Substitutions in a nanobody designed against an Hpt domain protein

The target was an Hpt domain protein from Rhodobacterales: MIDWDRVQELRDEIGVEDFDEVVELFLDEVEEAIARLRAAPELSTLEADLHFLKGSALNLGFETFSQLCQAGEAASAAGKAATVDLSAILNAFADSKVAFEQKLAAA

The starting nanobody, numbered sequentially rather than by an antibody scheme, was: QVQLQESGGGLVQAGGSLRLSCAKSGRKYRLMRYGWFRQAPGKEREFVAAINWLSGKTNYADSVKGRFTILRDKGMNTAYLQMNSLEPEDTAVYYCAADVLIHISEDDFFFWGQGTQVTVSS

Here is the predicted structure of the unmutated complex.
């Protein structure tokens, strides 16, 4: 679900002092995009939206969620945006966020 | 939608300097990596430079090290390529590229500009 080696790489790259702020920025941007997709998905921009979610998720190590975003991005690029399972994507994010925050709190 | 617009290209004599700018428009997507690529006539597009938007860490092609500098201005939401000691071999169309991924290979950028011509005369 979470690639914890990737999380450590991010911390090393941006610095321990900035890590929490950067994680918060990524989560805020992803949650804003998730809220837009939940409330009013736009098929015409779905490829770019899912590319953004995939990229932000990979930066945070959200491997399972990013794989679903990748599949949806590919379907959208092929003209099949209407077939994207948005509910699965939204649920995967919720599960990944819980797991991510639980481990950070235990550290 | 994200759009990248290059500017600052033109004609310059060998040994001269140019600064290219890449402005991001559109409010969606925080872009985390910017790069410059170039394509000379009859050649494949090649990597020039990249910068991590957050850390400021840079990477350069060997052919431009010491002569070119990639810069960022977070306040202006703009990336730059300072090109010094220009040679005729630097003549090409220069493209700005960007992505949301911090760790991206040189050829995996998702967002691309339209390109700006740089011509270096003898």
């Amino acid at each position: 679900m979470i690639d914890w080696d990737r999380v450590q790489e991010l911390r090393d790259e941006i610095g321990v002092e900035d890590f929490d702020e950067v994680v918060e920025l990524f989560l805020d941007e992803v949650e804003e995009a998730i809220a837009r997709l939940r409330a009013a998905p736009e098929l015409s921009t779905l490829e770019a939206d899912l590319h953004f979610l995939k990229g932000s998720a990979l930066n945070l190590g959200f491997e399972t969620f990013s794989q679903l975003c990748q599949a949806g991005e590919a379907a959208s690029a092929a003209g099949k945006a209407a077939t994207v399972d948005l509910s699965a994507i939204l649920n995967a994010f919720a599960d990944s966020k819980v797991a991510f925050e639980q481990k950070l709190a235990a550290a | 939608q994200v759009q990248l617009q290059e500017s600052g290209g033109g004609l310059v004599q060998a040994g001269g300097s140019l600064r290219l700018s890449c402005a991001k428009s559109g409010r969606k997507y925080r872009l985390m990596r910017y790069g410059w690529f170039r394509q000379a006539p009859g050649k494949e597009r090649e990597f020039v430079a990249a910068i991590n938007w957050l850390s400021g860490k840079t990477n350069y092609a060997d052919s431009v090290k010491g002569r070119f500098t990639i810069l960022r201005d977070k306040g202006m939401n703009t990336a730059y390529l300072q090109m010094n000691s220009l040679e005729p071999e630097d003549t090409a169309v220069y493209y700005c590229a960007a992505d949301v991924l911090i760790h991206i290979s040189e050829d995996d950028f998702f967002f691309w500009g339209q390109g700006t011509q740089v011509t270096v005369s003898s």

All structures and binding effects described here were computed, and experiments would be needed to confirm them.

The first candidate changed R to L at position 30, in the nanobody's CDR1 loop, and V to I at position 100, in CDR3. Predicted affinity fell. In the starting design, R30 formed a salt bridge with target E29, while V100 lay against target F52 and G55 and made a backbone hydrogen bond to target N59. The candidate could not be placed reliably on the target, so neither substitution could be singled out. The starting design remained the parent, the best design so far and the basis for the next candidate.

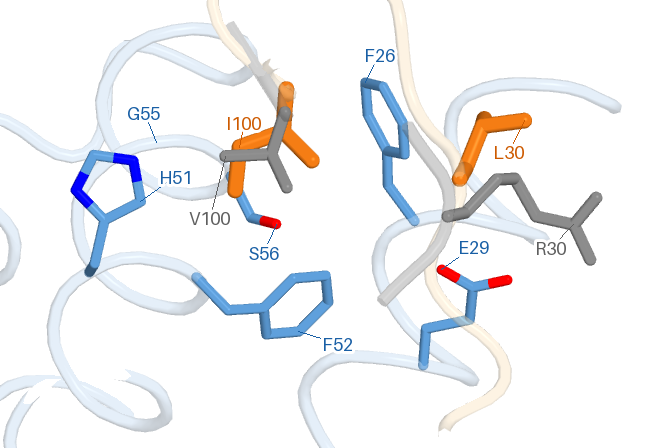
V to I at position 100 and R to L at position 30 are shown near target E29, F52 and G55, with old side chains gray, new ones orange and target residues blue. Dashes in these pictures mark polar contacts in a single prediction; the discussion ignores those that don't recur across predictions.

The second candidate combined Y to G at position 29, N to E at position 52 and I to V at position 102, one in each binding loop. Its predicted affinity was lower than the parent's. The parent's Y29 hydrogen-bonded to target D49 and touched target F52, its N52 hydrogen-bonded to target E13, and its I102 met target F26 and N59. No dependable complex emerged, but removing an aromatic ring or bringing a negative charge beside target E13 could each have been costly.

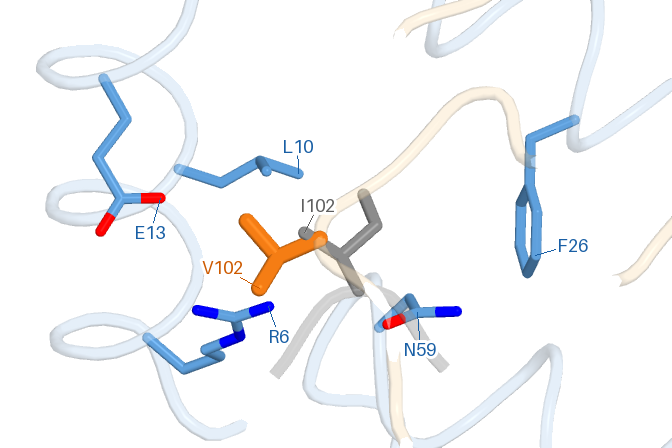
I to V at position 102 is shown with target L10, F26 and N59.

The third candidate carried V to P at position 100, and predicted affinity rose sharply. Proline kept valine's contacts with target F52 and G55, preserved the backbone hydrogen bond to target N59, and also reached target H51. Because its ring restricts backbone rotation, proline may have held CDR3 in a shape suited to this helical surface while widening the contact. This candidate became the parent.

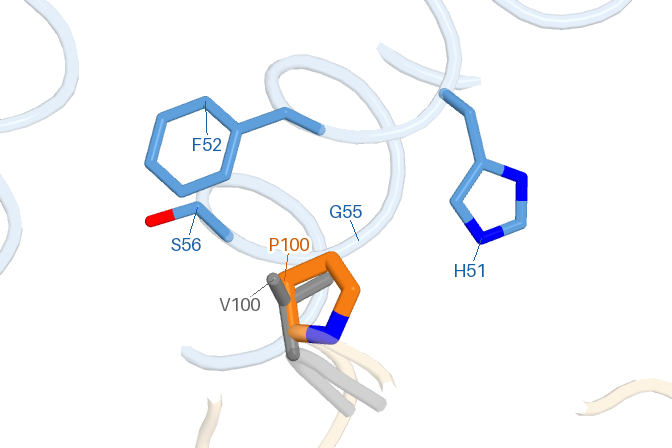
V to P at position 100 is shown with target H51, F52 and G55.

Next came R to S at position 30, P to A at position 100 and F to R at position 110. Together they were predicted to be severely damaging. In the parent, R30 lay against target L25 and E29, and F110, in CDR3, covered target E47, A48 and H51. The candidate had no reliable bound structure. Losing both P100 and F110 plausibly stripped away the packing around target H51.

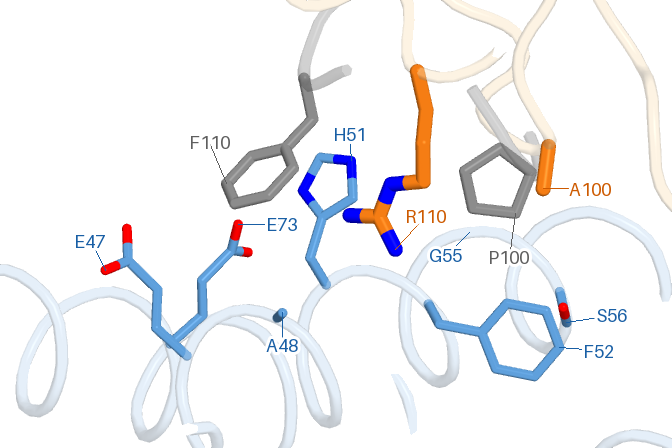
P to A at position 100 and F to R at position 110 are shown with target E47, H51 and F52.

With M to S at position 32, in CDR1, and D to L at position 99, in CDR3, predicted affinity fell steeply. The nanobody's M32 had rested on target F26, and its D99 had hydrogen-bonded to target H51. Serine has much less reach than methionine, and a leucine side chain cannot form hydrogen bonds. Either could have mattered, although the new contacts could not be modelled with confidence.

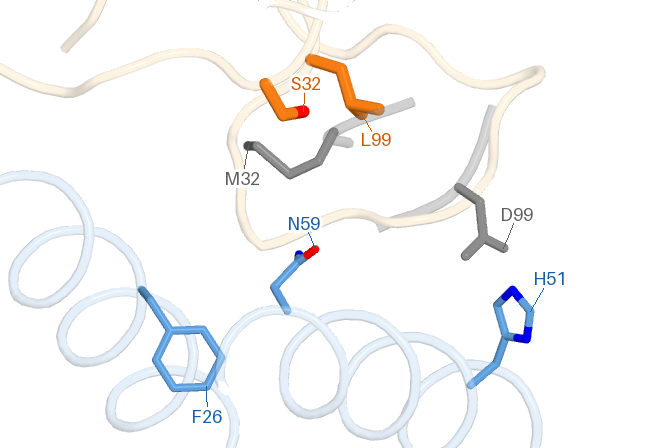
M to S at position 32 and D to L at position 99 are shown with target F26 and H51.

The sixth candidate introduced M to Q at position 32, L to D at position 101 and I to M at position 102. Predicted affinity was higher. Q32 still rested on target F26. In CDR3, D101 gave up leucine's contact with target L58, stayed against target G55 and formed a salt bridge with target R6. The longer, unbranched M102 retained the backbone hydrogen bond to target N59 and extended to target L10 and E13. Both the charge pairing and the added reach may have helped, but their contributions were not separated. All three substitutions passed into the new parent.

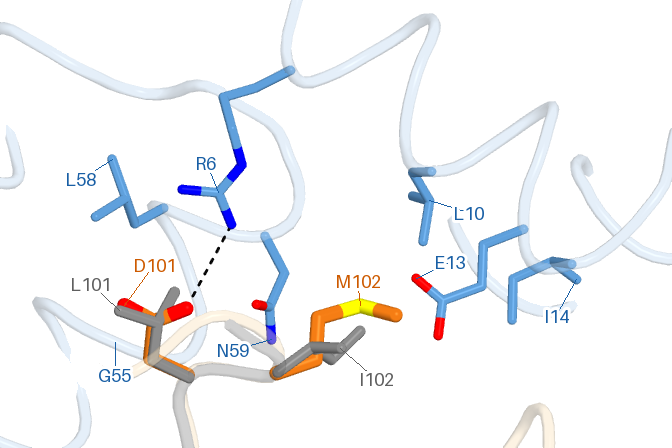
I to M at position 102 and L to D at position 101 are shown with target R6, L10 and N59.

The pairing of K to R at position 57, in CDR2, with H to F at position 103, in CDR3, was predicted to be tolerated, with no clear gain. K57 had only grazed target E13, whereas R57 formed a salt bridge with it. F103 lost histidine's hydrogen bonds to target R6 and E13 but lay against target R6, E9, L10 and E13. The new contacts may have offset the lost bonds, and the parent was retained.

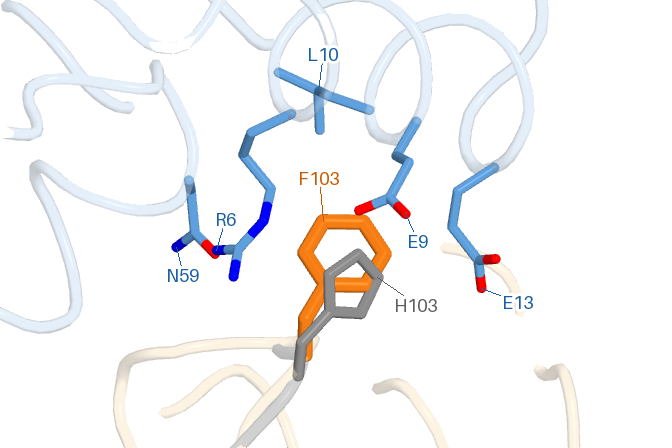
H to F at position 103 is shown with target R6, E9, L10 and E13.

The eighth candidate changed Y to H at position 29, R to F at position 30 and L to V at position 54. Predicted affinity was much lower. H29 still touched target F52 but lost tyrosine's hydrogen bond to target D49. F30 lay against target L25, F26 and E29 without arginine's salt bridge or backbone hydrogen bond. In CDR2, V54 met target I14 and V22 just as leucine had, which suggested that the cost arose in CDR1.

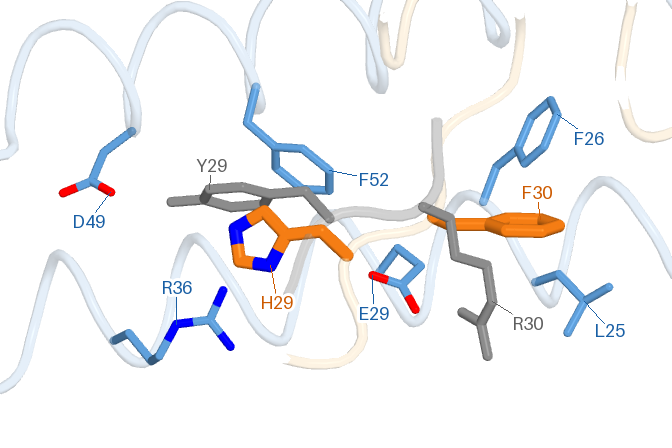
R to F at position 30 and Y to H at position 29 are shown with target E29, D49 and F52.

A single substitution, K to V at position 57, left predicted affinity essentially unchanged. Both side chains made only glancing contact with target E13. The lysine's positive charge therefore seemed to contribute little, and the parent was kept.

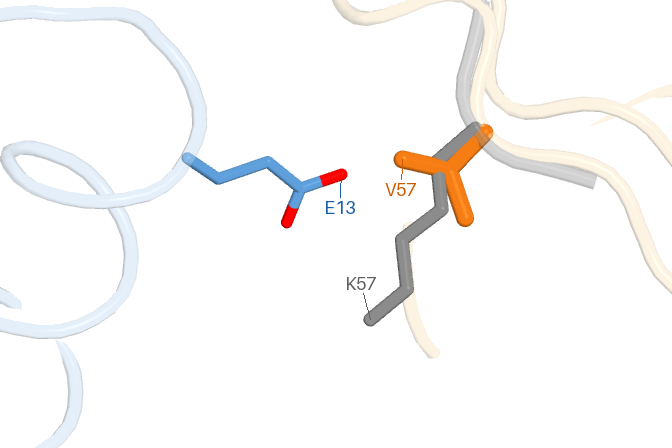
K to V at position 57 is shown with target E13.

The tenth candidate carried K to R at position 57 alone. Predicted affinity held about level, so the parent stayed. Arginine formed a salt bridge with target E13, but the nanobody's H103 lost its hydrogen bond to that residue, and its R30 lost the salt bridge to target E29. The gain and the losses may have cancelled. Since the seventh candidate had fared similarly, its additional phenylalanine at position 103 appeared roughly neutral too.

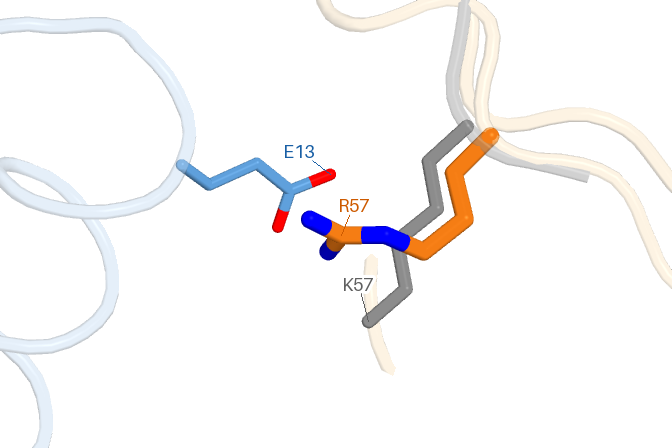
K to R at position 57 is shown with target E13.

When D to L at position 99 was combined with F to S at position 110, predicted affinity fell sharply. Both parent residues contacted target H51, with D99 supplying a hydrogen bond and F110 a broad ring that also covered target E47 and A48. No trustworthy complex was obtained, but the loss of two partners for the same histidine was a plausible cause.

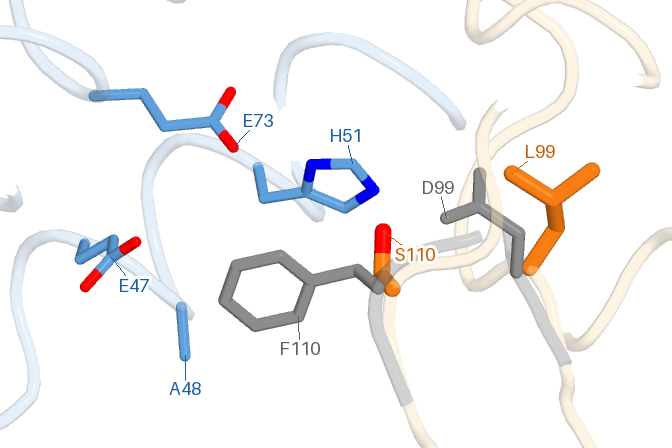
F to S at position 110 and D to L at position 99 are overlaid on the parent's pose near target E47, A48 and H51.

The twelfth candidate altered CDR3 with D to V at position 99, D to L at position 101 and M to I at position 102. The set was predicted to be strongly damaging, and its placement on the target was uncertain. Nonpolar side chains could sustain neither the hydrogen bond from D99 to target H51 nor the salt bridge from D101 to target R6. Leucine and isoleucine had occupied positions 101 and 102 in earlier parents, which cast suspicion on V99 without isolating it.

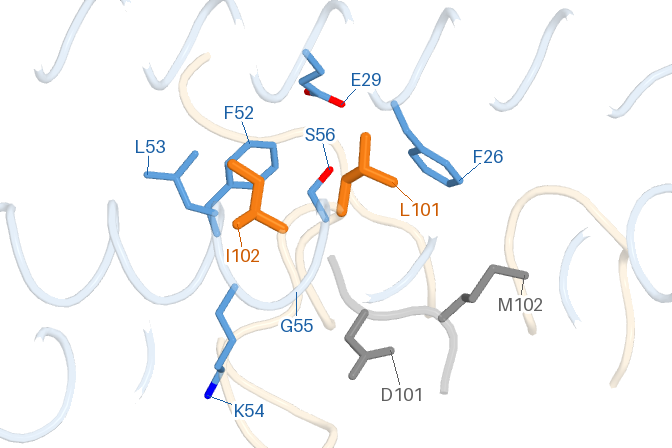
M to I at position 102 and D to L at position 101 are overlaid on the parent's pose with target F26, F52 and G55.

Changing S to K at position 55, in CDR2, made little difference to predicted affinity. Serine had hydrogen-bonded to target E13. The longer lysine instead hydrogen-bonded to the backbone of target I14 and formed a salt bridge with target D18. One set of polar contacts apparently replaced another of similar value, and the substitution was not carried forward.

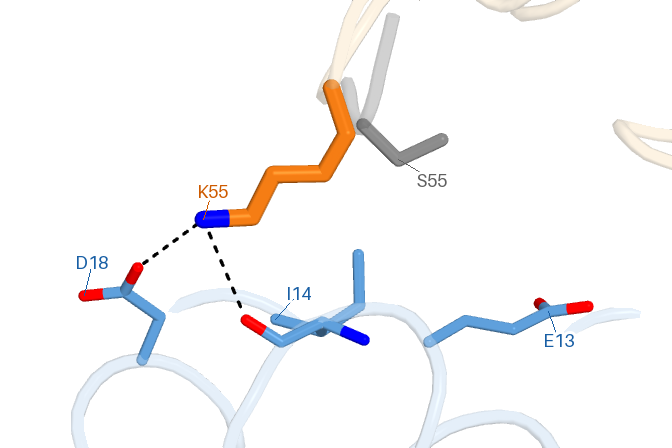
S to K at position 55 is shown with target E13, I14 and D18.

The fourteenth candidate changed Y to F at position 29, and predicted affinity fell. Without the hydroxyl group, the ring still touched target F52 but lost its hydrogen bond and packing with target D49, meeting target A33 and R36 instead. Elsewhere, the nanobody's R27 paired with target D49 but also approached the like-charged target R36. As a lone substitution, this suggested that the tyrosine hydroxyl helped to position CDR1.

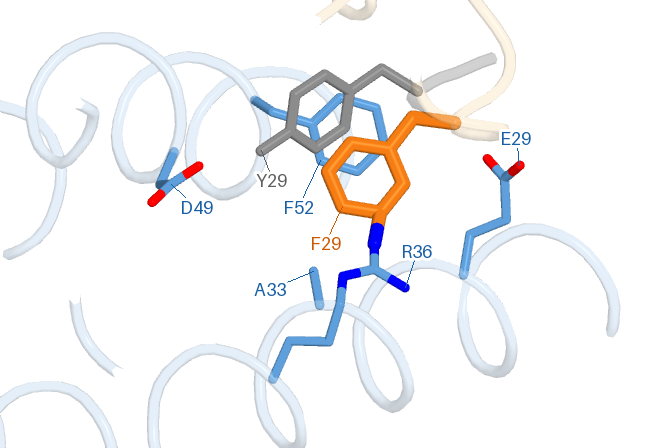
Y to F at position 29 is shown with target A33, R36, D49 and F52.

R to Y at position 30, Q to F at position 32 and D to S at position 108 together gave a lower predicted affinity. Y30 kept arginine's packing and backbone hydrogen bond at target E29 but not its salt bridge, and F32 touched target L25 as well as F26. In CDR3, D108 had only brushed target H51, and S108 made no lasting contact. The larger rings may have shifted the neighbouring CDR2, where L54 left target V22 and S55 lost its hydrogen bond to target E13.

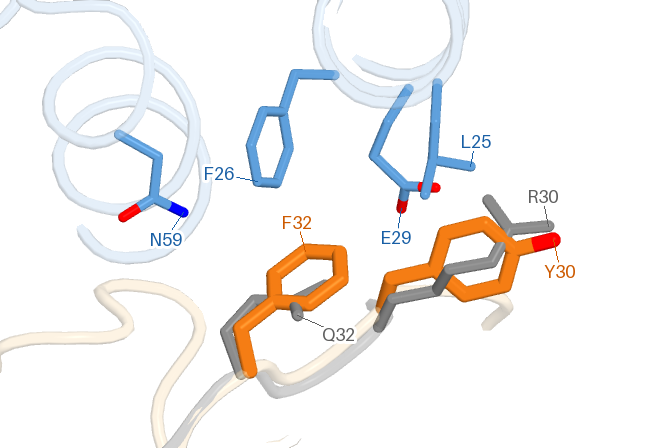
R to Y at position 30 and Q to F at position 32 are shown with target L25, F26 and E29.

The sixteenth candidate joined K to P at position 28, in CDR1, with K to R at position 57. The pair was predicted to be advantageous. K28 had placed a positive charge beside target R36, whereas P28 only skimmed target E29, and the adjacent R27 now formed salt bridges with target E42 and D49. R57 paired with target E13, while R30 lost its salt bridge and H103 a hydrogen bond, as in the tenth candidate. Because R57 alone had been neutral, the gain probably depended on proline, which may have relieved repulsion and oriented R27. This candidate became the parent.

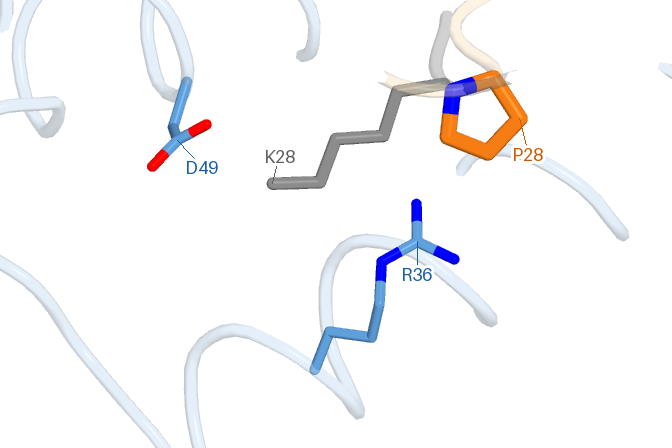
K to P at position 28 is shown with target R36 and D49.

After P to G at position 100 and M to F at position 102, predicted affinity was far lower. Both parent residues made backbone hydrogen bonds to target N59, with P100 against target H51, F52 and G55, and M102 against target L10. Glycine could have loosened the loop, and a rigid phenyl ring might not have fitted where methionine did. There was no reliable structure to distinguish these explanations.

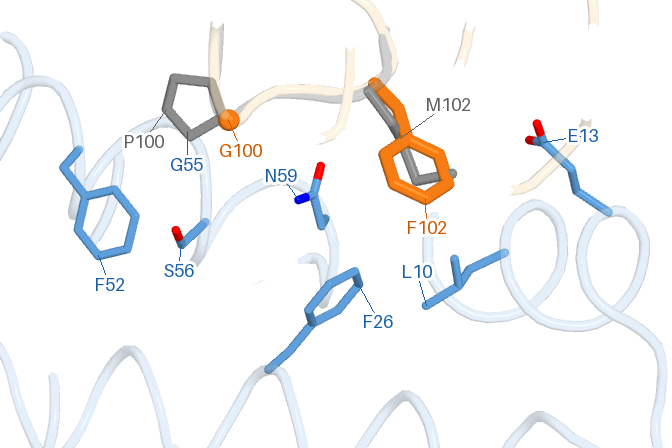
M to F at position 102 and P to G at position 100 are shown with target L10, F52 and N59.

The eighteenth candidate carried S to T at position 55, P to E at position 100 and H to N at position 103. Predicted affinity fell greatly, and no convincing bound arrangement was found. In the parent, S55 hydrogen-bonded to target E13 and H103 to target R6. Both positions had tolerated other substitutions, so the likelier cause was a charged glutamate where proline had fitted against target F52 and G55.

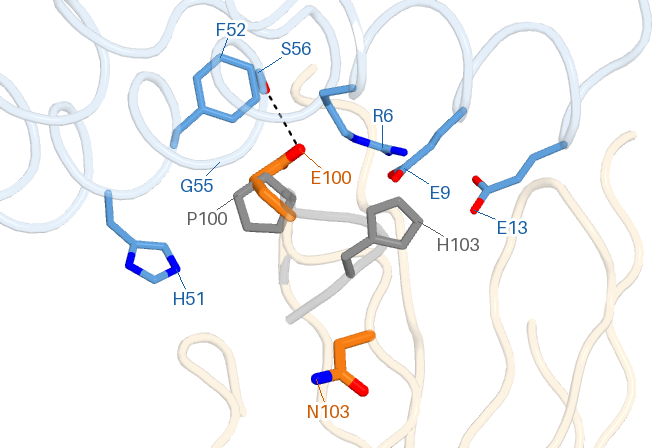
P to E at position 100 and H to N at position 103 are shown with target R6, E9, F52 and G55.

Another candidate combined Q to L at position 32, D to N at position 101 and F to Y at position 110. These were predicted to be highly damaging. L32 still touched target F26, and Y110 added hydrogen bonds to target E47 and the backbone of target A48. However, the neutral N101 lost the salt bridge to target R6, and the nanobody's S55 parted from target E13. The missing charge pair was a reasonable suspect, but R30 and H103 also regained polar contacts, so the contacts did not fully explain so large a fall.

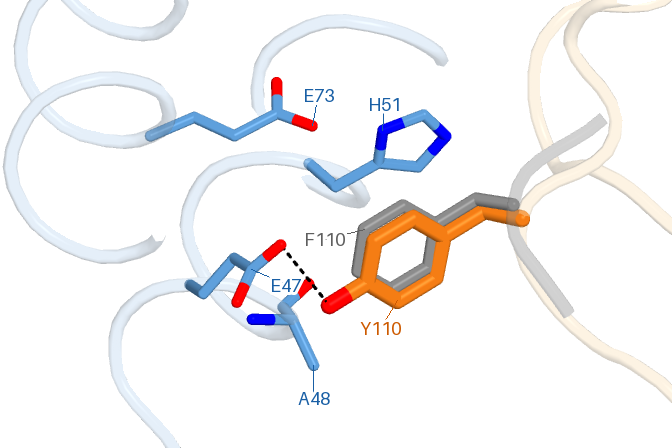
F to Y at position 110 is shown with target E47, A48 and H51.

The best design overall was the sixteenth candidate, whose predicted affinity was far higher than that of the starting nanobody. It had acquired P28, Q32, R57, P100, D101 and M102, giving the sequence: QVQLQESGGGLVQAGGSLRLSCAKSGRPYRLQRYGWFRQAPGKEREFVAAINWLSGRTNYADSVKGRFTILRDKGMNTAYLQMNSLEPEDTAVYYCAADPDMHISEDDFFFWGQGTQVTVSS

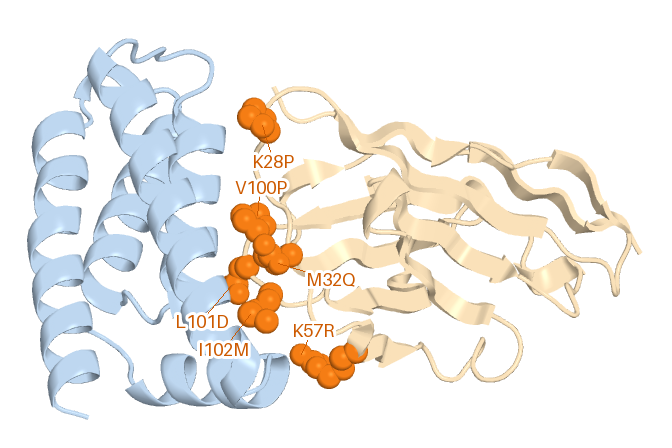
The final complex is shown with the target pale blue, the nanobody pale orange and the side chains that differ from the start as orange spheres.

Against this target, the predictions favored an interface centered on CDR3. Proline at position 100, fitted against target H51, F52 and G55, had the clearest support. They also favored aspartate at position 99 and phenylalanine at position 110 around target H51, aspartate at position 101 opposite target R6, and a flexible methionine at position 102 beside target L10 and N59, although these preferences came from combined substitutions. In CDR1, they favored tyrosine at position 29 for its hydrogen bond to target D49, and an uncharged proline at position 28, with R27 facing the target's acidic E42 and D49. Every candidate lacking R30 had lower predicted affinity, though all carried other changes and its salt bridge appeared dispensable.

Nanobody positions 55, 57 and 103, near target E13, were more permissive, and a new salt bridge in that region did not by itself raise predicted affinity. The predictions disfavored removing the Y29 hydroxyl, along with combinations that replaced P100 or F110 or neutralized D99 or D101, even when new hydrogen bonds formed elsewhere.